The target is the transcription antitermination protein NusB from Eisenbacteria bacterium.

Target sequence: MSFPTVSGRYGRLGVQGGRRKAREILFRVLYEVEVSGDDLRDALDFALGRYHLTEDARDHAVDLAAYLEQHQAEIDRGLGPRLAHWELGRLSMIVRAILRLAWAELAATPEVPVEVILDEAIRLAQRYAEPGAPGFVNGVLDPIAAELRPGEGRARRDGREESES

Starting minibinder: MTDEDREKFLEHLERLYELFEKLEQTTDDEEADRILDEADETFDILDALMGDDDENTEFHRMLFQAWVALRRYRRIRRRRRRRRR

Folding the sequences together gives this model.
């Protein structure tokens, strides 16, 4: 006797998963492969095959994974100094996966606004990481965004009139 | 999540851990694969029940812990098969 097919929640709503779900799937896969040493693309292909994602969302995850594979050393060098005080085993691995995902998105998807990328990373930290991690993730990504996207990282905070000091 | 969704989540989570216990007792590769496939399907139900819910962080953490366990069991089985070859 087999279980019924995947939940009717997605089928009942008729909704395909968007980029937010794709980020969550890729985050889980990044954590898995860091623990396992498995091939990132193989793990991602398996995970993606279990979801109804839009073509855009699926392509987003695949493109980010390709970037991560090609730029692993660069990302590790950029994140290493920022994580030196916080290297704590399992906890570090969740935060590292979130930060690696956000770095790839900042570098590889210029059409996605900086504030969206940061907000999504903070949301993952709120869901999966310890208290305090969302603030840490924000503090690490803010200067990284300024480096990777000069002139964009501050646009959201300045999208209204600036107060004078 | 509704109370009904919470109850269903906990039922399927219990089922998933029962499958892990069966897997611990299983030595046959084909039976282990069938158990792991059922575990994947059970996880998919759990994930679907959570959807895009941002509120129930406790349940999100349970889901993630279950996923980590499931992937660890698959990894262990793959390594055992590689050694026999």
């Amino acid at each position: 006797m087999s279980f019924p097919t995947v939940s009717g929640r997605y089928g009942r709503l008729g909704v395909q998963g968007g980029r937010r779900k794709a980020r969550e799937i890729l985050f889980r896969v990044l954590y898995e492969v860091e623990v396992s040493g498995d091939d990132l693309r193989d793990a991602l292909d398996f995970a993606l095959g279990r979801y109804h994602l839009t073509e855009d969302a699926r392509d987003h995850a695949v493109d980010l994974a390709a970037y991560l594979e090609q730029h692993q050393a660069e990302i590790d060098r950029g994140l290493g100094p920022r994580l030196a005080h916080w290297e704590l085993g399992r906890l570090s691995m969740i935060v590292r996966a979130i930060l690696r995902l956000a770095w790839a998105e900042l570098a590889a998807t210029p059409e996605v606004p900086v504030e969206v990328i940061l907000d999504e990373a903070i949301r993952l930290a709120q869901r999966y990481a310890e208290p305090g991690a969302p603030g840490f993730v924000n503090g690490v990504l803010d200067p990284i965004a300024a480096e990777l996207r000069p002139g964009e990282g501050r646009a959201r905070r300045d999208g209204r009139e600036e107060s004078e000091s | 999540m509704t109370d009904e969704d919470r109850e269903k989540f906990l039922e399927h989570l219990e089922r998933l851990y029962e499958l892990f216990e069966k897997l611990e007792q299983t030595t046959d590769d084909e039976e282990a694969d069938r158990i792991l496939d059922e575990a994947d399907e059970t996880f998919d139900i759990l994930d679907a029940l959570m959807g895009d819910d941002d509120e129930n962080t406790e349940f999100h953490r349970m889901l993630f812990q279950a996923w980590v366990a499931l992937r660890r069991y698959r990894r262990i089985r793959r390594r055992r098969r590689r050694r026999r070859r």

All structures and binding outcomes here are computer predictions, not measurements.

Round 1 mutates the binder with D44E and W67Q; predicted binding is greatly diminished. In the parent, here the starting design, D44 forms a salt bridge with target R50, and W67 lies against target R28 and E32. The variant cannot be placed reliably, so either the longer acid or the missing aromatic ring could be responsible.

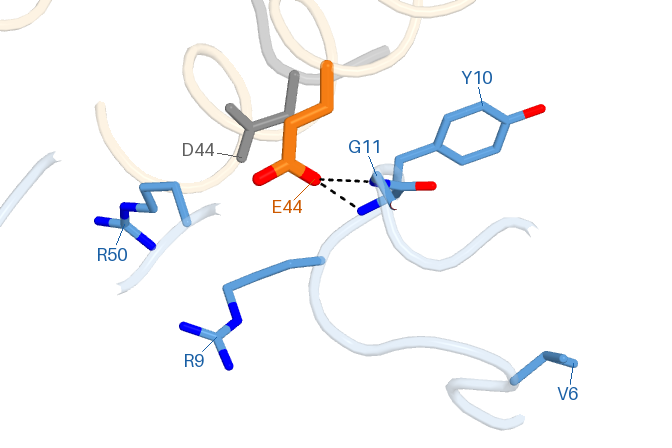
D44E near target R9, Y10 and R50, with the old side chain gray, the new one orange and target residues blue. Throughout, dashed lines are the polar contacts of just the one model drawn; only those that persist from model to model count as bonds in the text.

In round 2, the D40E/R75K variant looks like a worse binder than the parent in the model. E40 still touches target R50 but loses D40's backbone hydrogen bond to it, and K75 only grazes target S36, where arginine rested. Although both charges are conserved, the binder moves, losing hydrogen bonds to target R127 and A129.

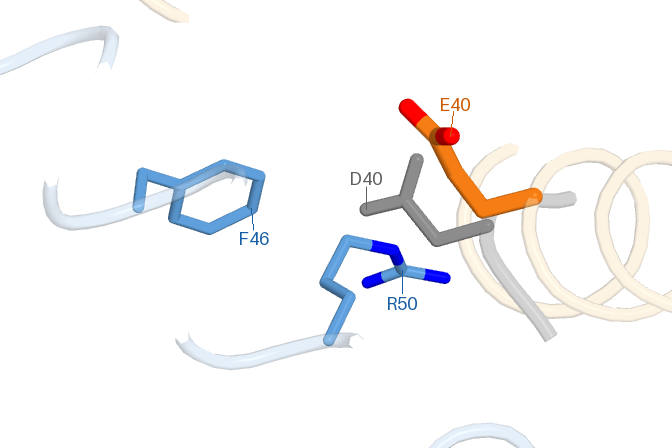
D40E beside target F46 and R50.

Round 3's F64M and V68Y produce looser predicted binding than the parent. Binder F64 sits among target F27, R28, Y31, I94 and Y128; methionine keeps all but I94. The bulkier Y68 leaves target Y31 for E32 and V35. The binder resettles and its D47 loses a hydrogen bond to target Y51, a possible cost.

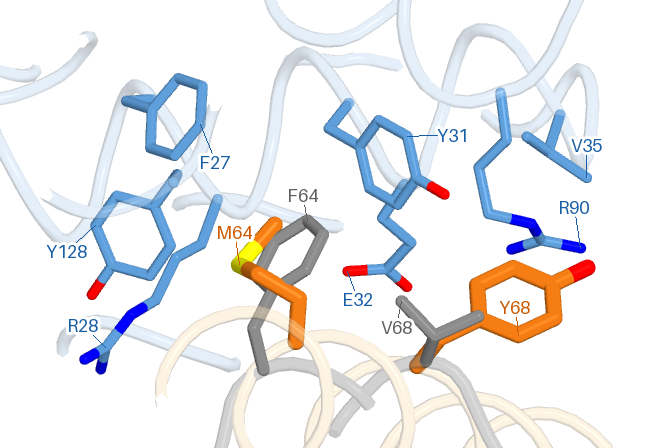
F64M and V68Y among target F27, Y31, E32, V35 and Y128.

In round 4, modelled binding deteriorates after D54Y and R75S. Binder D54 pairs with target R123 and R127, whereas tyrosine keeps contact and a hydrogen bond with R123 but forms no salt bridge. The short S75 hardly reaches target S36 and D38. Either lost charge may matter.

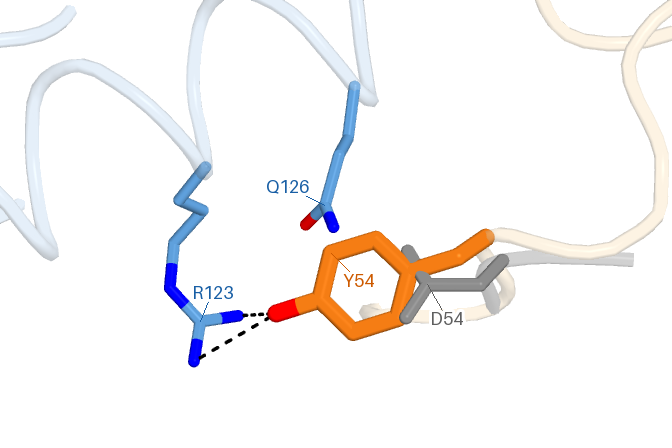
D54Y near target R123 and Q126, with the old binder superposed on the new pose.

Under round 5's L49N and D53E, predicted binding is preserved. N49 meets target F3, where leucine had no lasting partner. E53 retains the backbone hydrogen bond to target R127, which need not depend on side-chain length. With no clear gain, the parent stays.

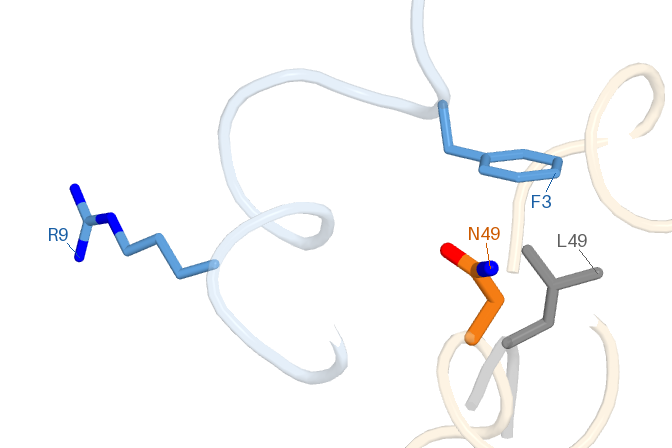
L49N near target F3 and R9.

Round 6 brings T57P and L63G; predicted binding is enhanced. T57, early in binder helix 3, only brushes target Q126 and R127, while proline rests against R127. Glycine gives up L63's marginal contact with target R28. Elsewhere, binder H60 reaches target Y128, R71 hydrogen-bonds to the backbone of target A43, and R75 pairs with target E32. Proline often suits a helix's first turn and may help seat this one, though neither mutation is tested alone. Both carry forward into the new parent.

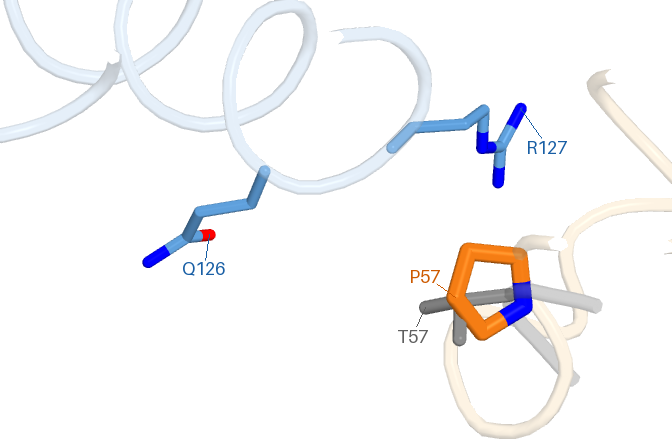
T57P beside target Q126 and R127.

Round 7's D40G/R74N variant is predicted to be a worse binder than this parent. G40 makes a backbone hydrogen bond to target R50 but has no side chain to lean on it, and N74 loses arginine's contact with target F46. Binder R79 also loses a salt bridge to target D38. The shorter residues probably cover too little surface.

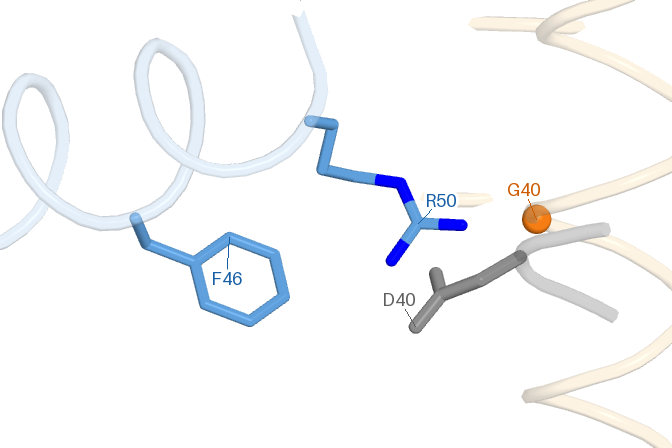
D40G beside target F46 and R50.

In round 8, R74K and R75H give looser computed binding than the parent. K74 still touches target F46 but brings its positive charge near target R50. H75 replaces salt bridges to target E32 and D38 with a hydrogen bond to D38. Repulsion and lost charge pairing are both plausible costs.

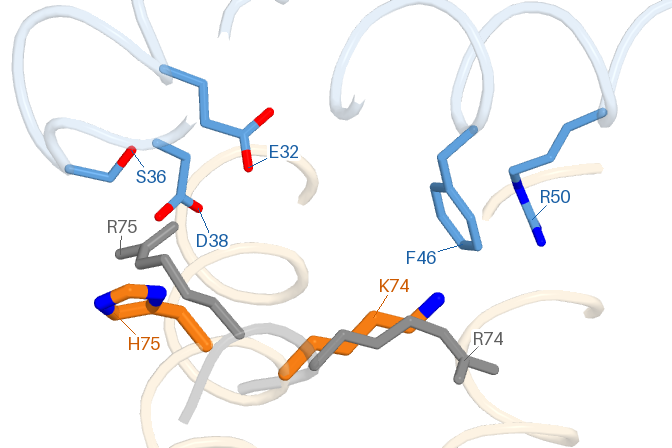
R74K and R75H near target E32, D38, F46 and R50.

In round 9, predicted binding improves after A48E and F64T. E48 just reaches target R9, where alanine had no stable contact. Of phenylalanine's partners, T64 keeps only target Y31. The binder repositions, however: its P57 meets target Y128, R61 meets target I94, and W67 hydrogen-bonds to target E32, while a few other contacts lapse. A smaller residue at 64 may let its neighbors settle better. This variant becomes the parent.

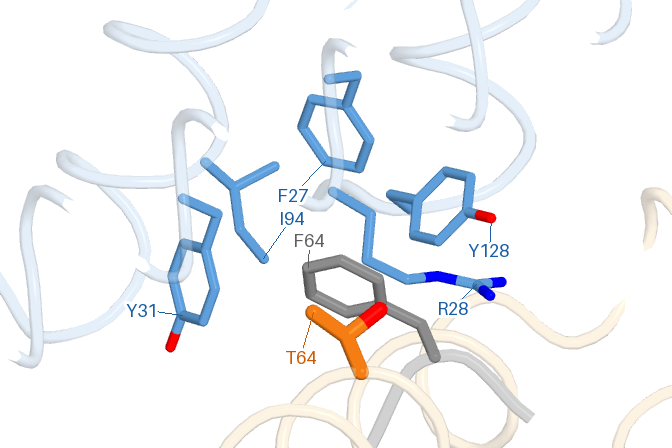
F64T among target F27, R28, Y31, I94 and Y128.

Under round 10's D44S and W67F, predicted binding is severely impaired, and no dependable complex emerges. Serine cannot replace D44's salt bridge to target R50. W67 spans target R28, E32, F46, A47 and R50; phenylalanine is smaller and lacks the ring NH to hydrogen-bond with E32. As in round 1, the two positions change together, so their effects cannot be separated.

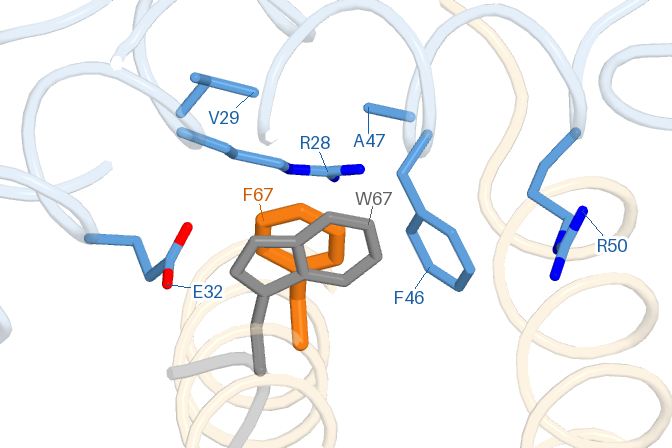
W67F near target R28, E32, F46 and R50.

Round 11 introduces P57S and R75Q; expected binding is sharply diminished. The mutations remove the proline lying against target Y128 and the charge pairing with target E32 and D38. The model finds no trustworthy placement, perhaps because both ends of binder helix 3 lose support.

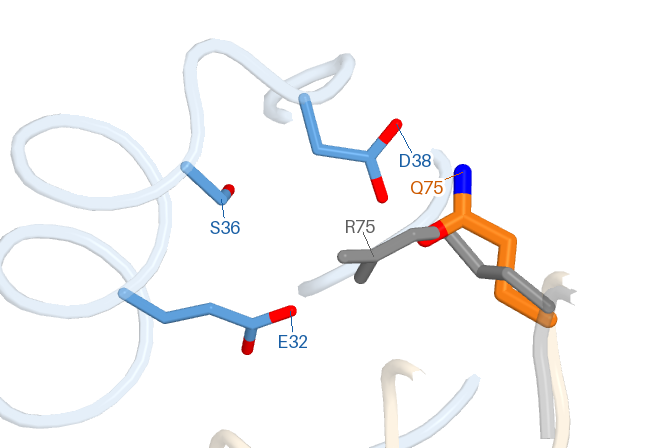
R75Q near target E32, S36 and D38, with the variant overlaid on the parent's pose.

In round 12, the F43M/R75H variant looks like a far worse binder than the parent, with no well-defined predicted complex. Binder F43 only skims target R28, R50 and Y51. Histidine, shorter than arginine and mostly neutral, is the likelier suspect, since it forfeited the salt bridges in round 8.

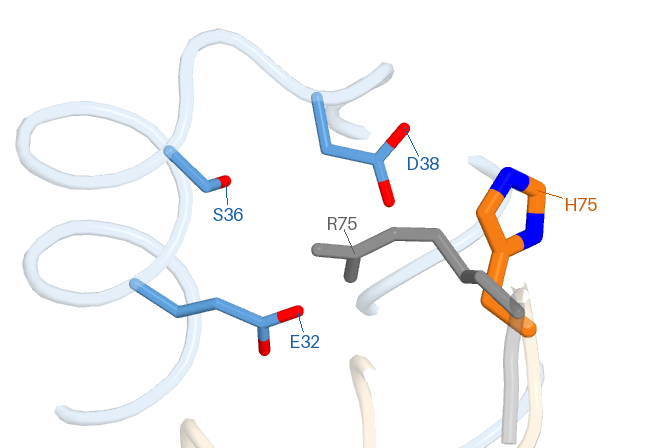
R75H near target E32, S36 and D38, superposed on the parent's pose.

Round 13's T64K and L70V produce much looser predicted binding than the parent. Binder T64 rests on target Y31, and L70 has only slight contact with target R50. Lysine could bring an unwelcome charge to a largely hydrophobic patch bordered by target R28, but the variant's placement is too uncertain to confirm this.

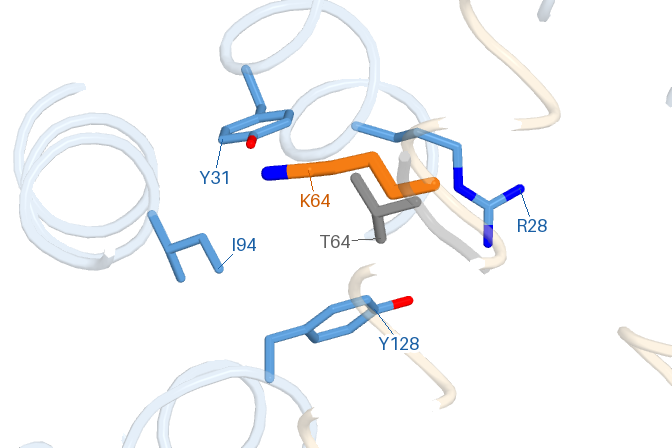
T64K near target R28, Y31, I94 and Y128, overlaid on the parent's pose.

In round 14, modelled binding deteriorates badly after D53L and R71F, leaving no credible arrangement. Binder D53 makes a backbone hydrogen bond to target R127. R71 lies along target A43 and F46 and pairs with target E32 and D38. Both replacements put hydrophobic groups near charged partners, a likely mismatch.

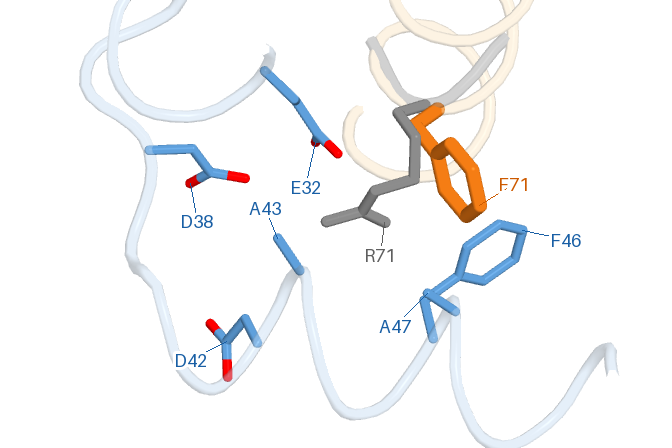
R71F near target E32, D38, A43 and F46, superposed on the parent's pose.

Under round 15's F43L and R75G, predicted binding is strongly impaired, again without a reliable structure. Binder F43 has only light target contacts to lose, though it may support the fold. Glycine removes the side chain that pairs with target E32 and D38, and may also loosen the helix.

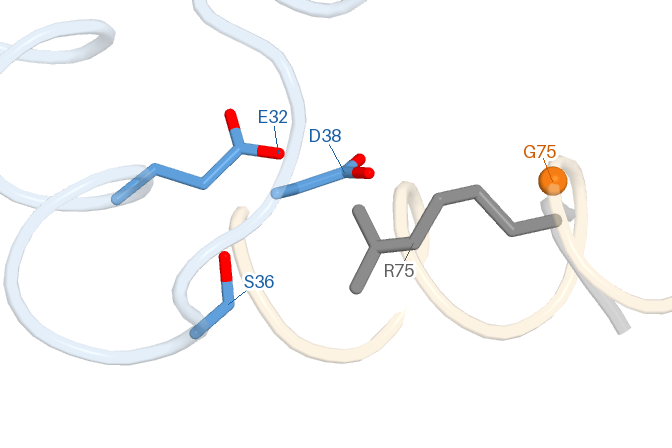
R75G near target E32, S36 and D38, overlaid on the parent's pose.

Round 16 makes R74Q and R78L; predicted binding is enhanced. Q74 keeps arginine's contact with target F46, which the shorter asparagine lost, without lysine's charge near target R50. Neither residue at binder position 78 touches the target consistently, and binder R71 loses its links to target D38 and A43. The contacts therefore do not explain the gain, although less positive charge near target R50 might help. Both mutations pass into the new parent.

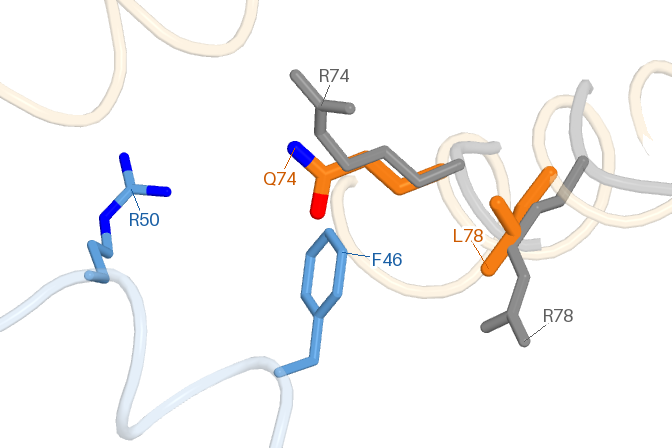
R74Q and R78L, shown with target F46 and R50.

Round 17's T64F/R71N variant looks like a much worse binder than the parent in the prediction. F64 regains its broad contact with target F27, R28, Y31, I94 and Y128, and N71 still touches target F46 and hydrogen-bonds to target E32. Yet the binder moves, and its D47 loses both target R28 and Y51, which may outweigh the added aromatic contact.

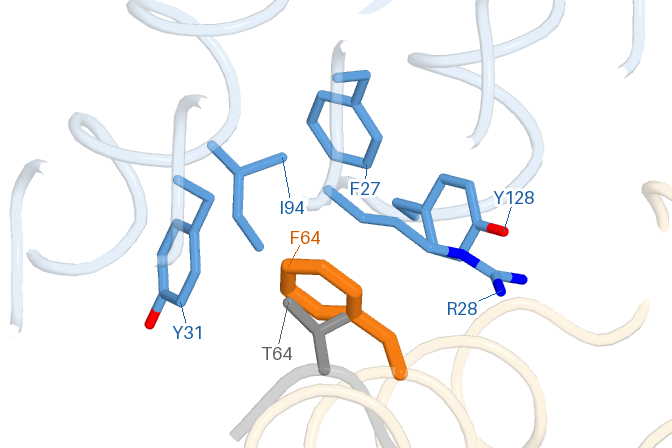
T64F among target F27, R28, Y31, I94 and Y128.

In round 18, D47E and T64F produce looser predicted binding than the parent. E47 keeps target R28 and Y51 and adds a salt bridge to target K21, while F64 again fills its patch. But the binder shifts, separating its D53, P57 and R61 from target R127, Y128 and I94, respectively. The P57 and R61 contacts appeared in round 9, suggesting that the large ring gains local contact at its neighbors' expense.

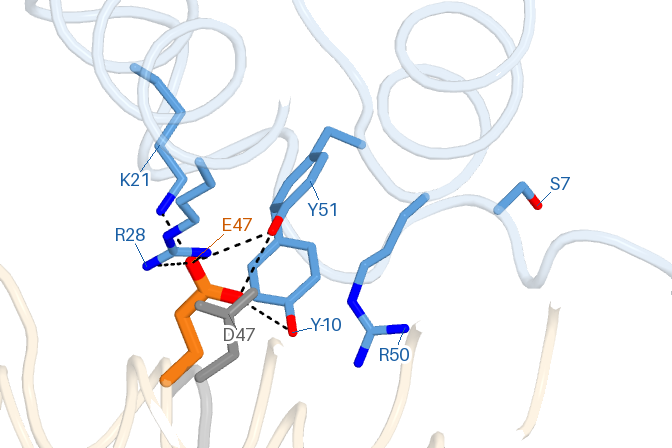
D47E near target K21, R28, R50 and Y51.

The best design overall is the round 16 variant, carrying A48E, T57P, L63G, F64T, R74Q and R78L. It has a confidently modelled interface and is predicted to bind far better than the start.

Final sequence: MTDEDREKFLEHLERLYELFEKLEQTTDDEEADRILDEADETFDILDELMGDDDENPEFHRMGTQAWVALRRYQRIRLRRRRRRR

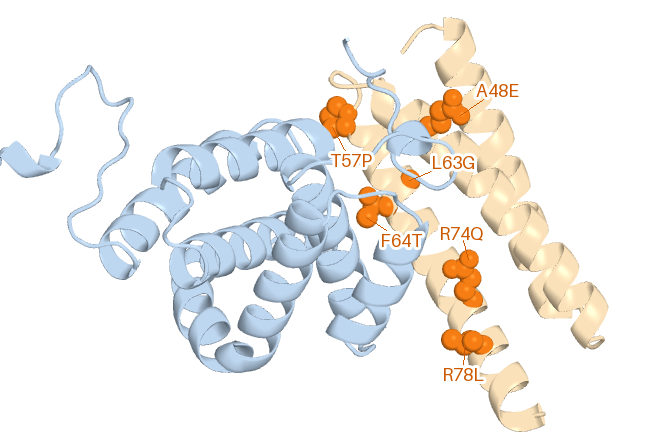
The final complex, with the target pale blue, the binder pale orange and side chains that differ from the start as orange spheres.

The predictions favor a binder that matches NusB's charges on either side of its aromatic surface, though paired mutations leave each preference tentative. Binder helix 2 and the following loop supply short acids: D40 and D44 for target R50, D47 for target R28 and Y51, and D54 for target R127. Position 53 appears to accept either acid, and E48 rests against target V6.

On binder helix 3, P57, H60 and R61 gather around target Y128, while compact T64 and V68 meet target Y31. W67 offers a broad ring and a hydrogen bond to target E32. Arginine is favored at 71, against target E32 and F46, and at 75, opposite target D38; every variant replacing either fares worse. Position 74 suits a neutral side chain long enough to reach target F46.

The predictions argue against stripping these charges, shrinking W67, placing lysine at 74 near target R50, or putting a large or charged residue at 64. More contact at one position is not favored when it disturbs the rest of the interface.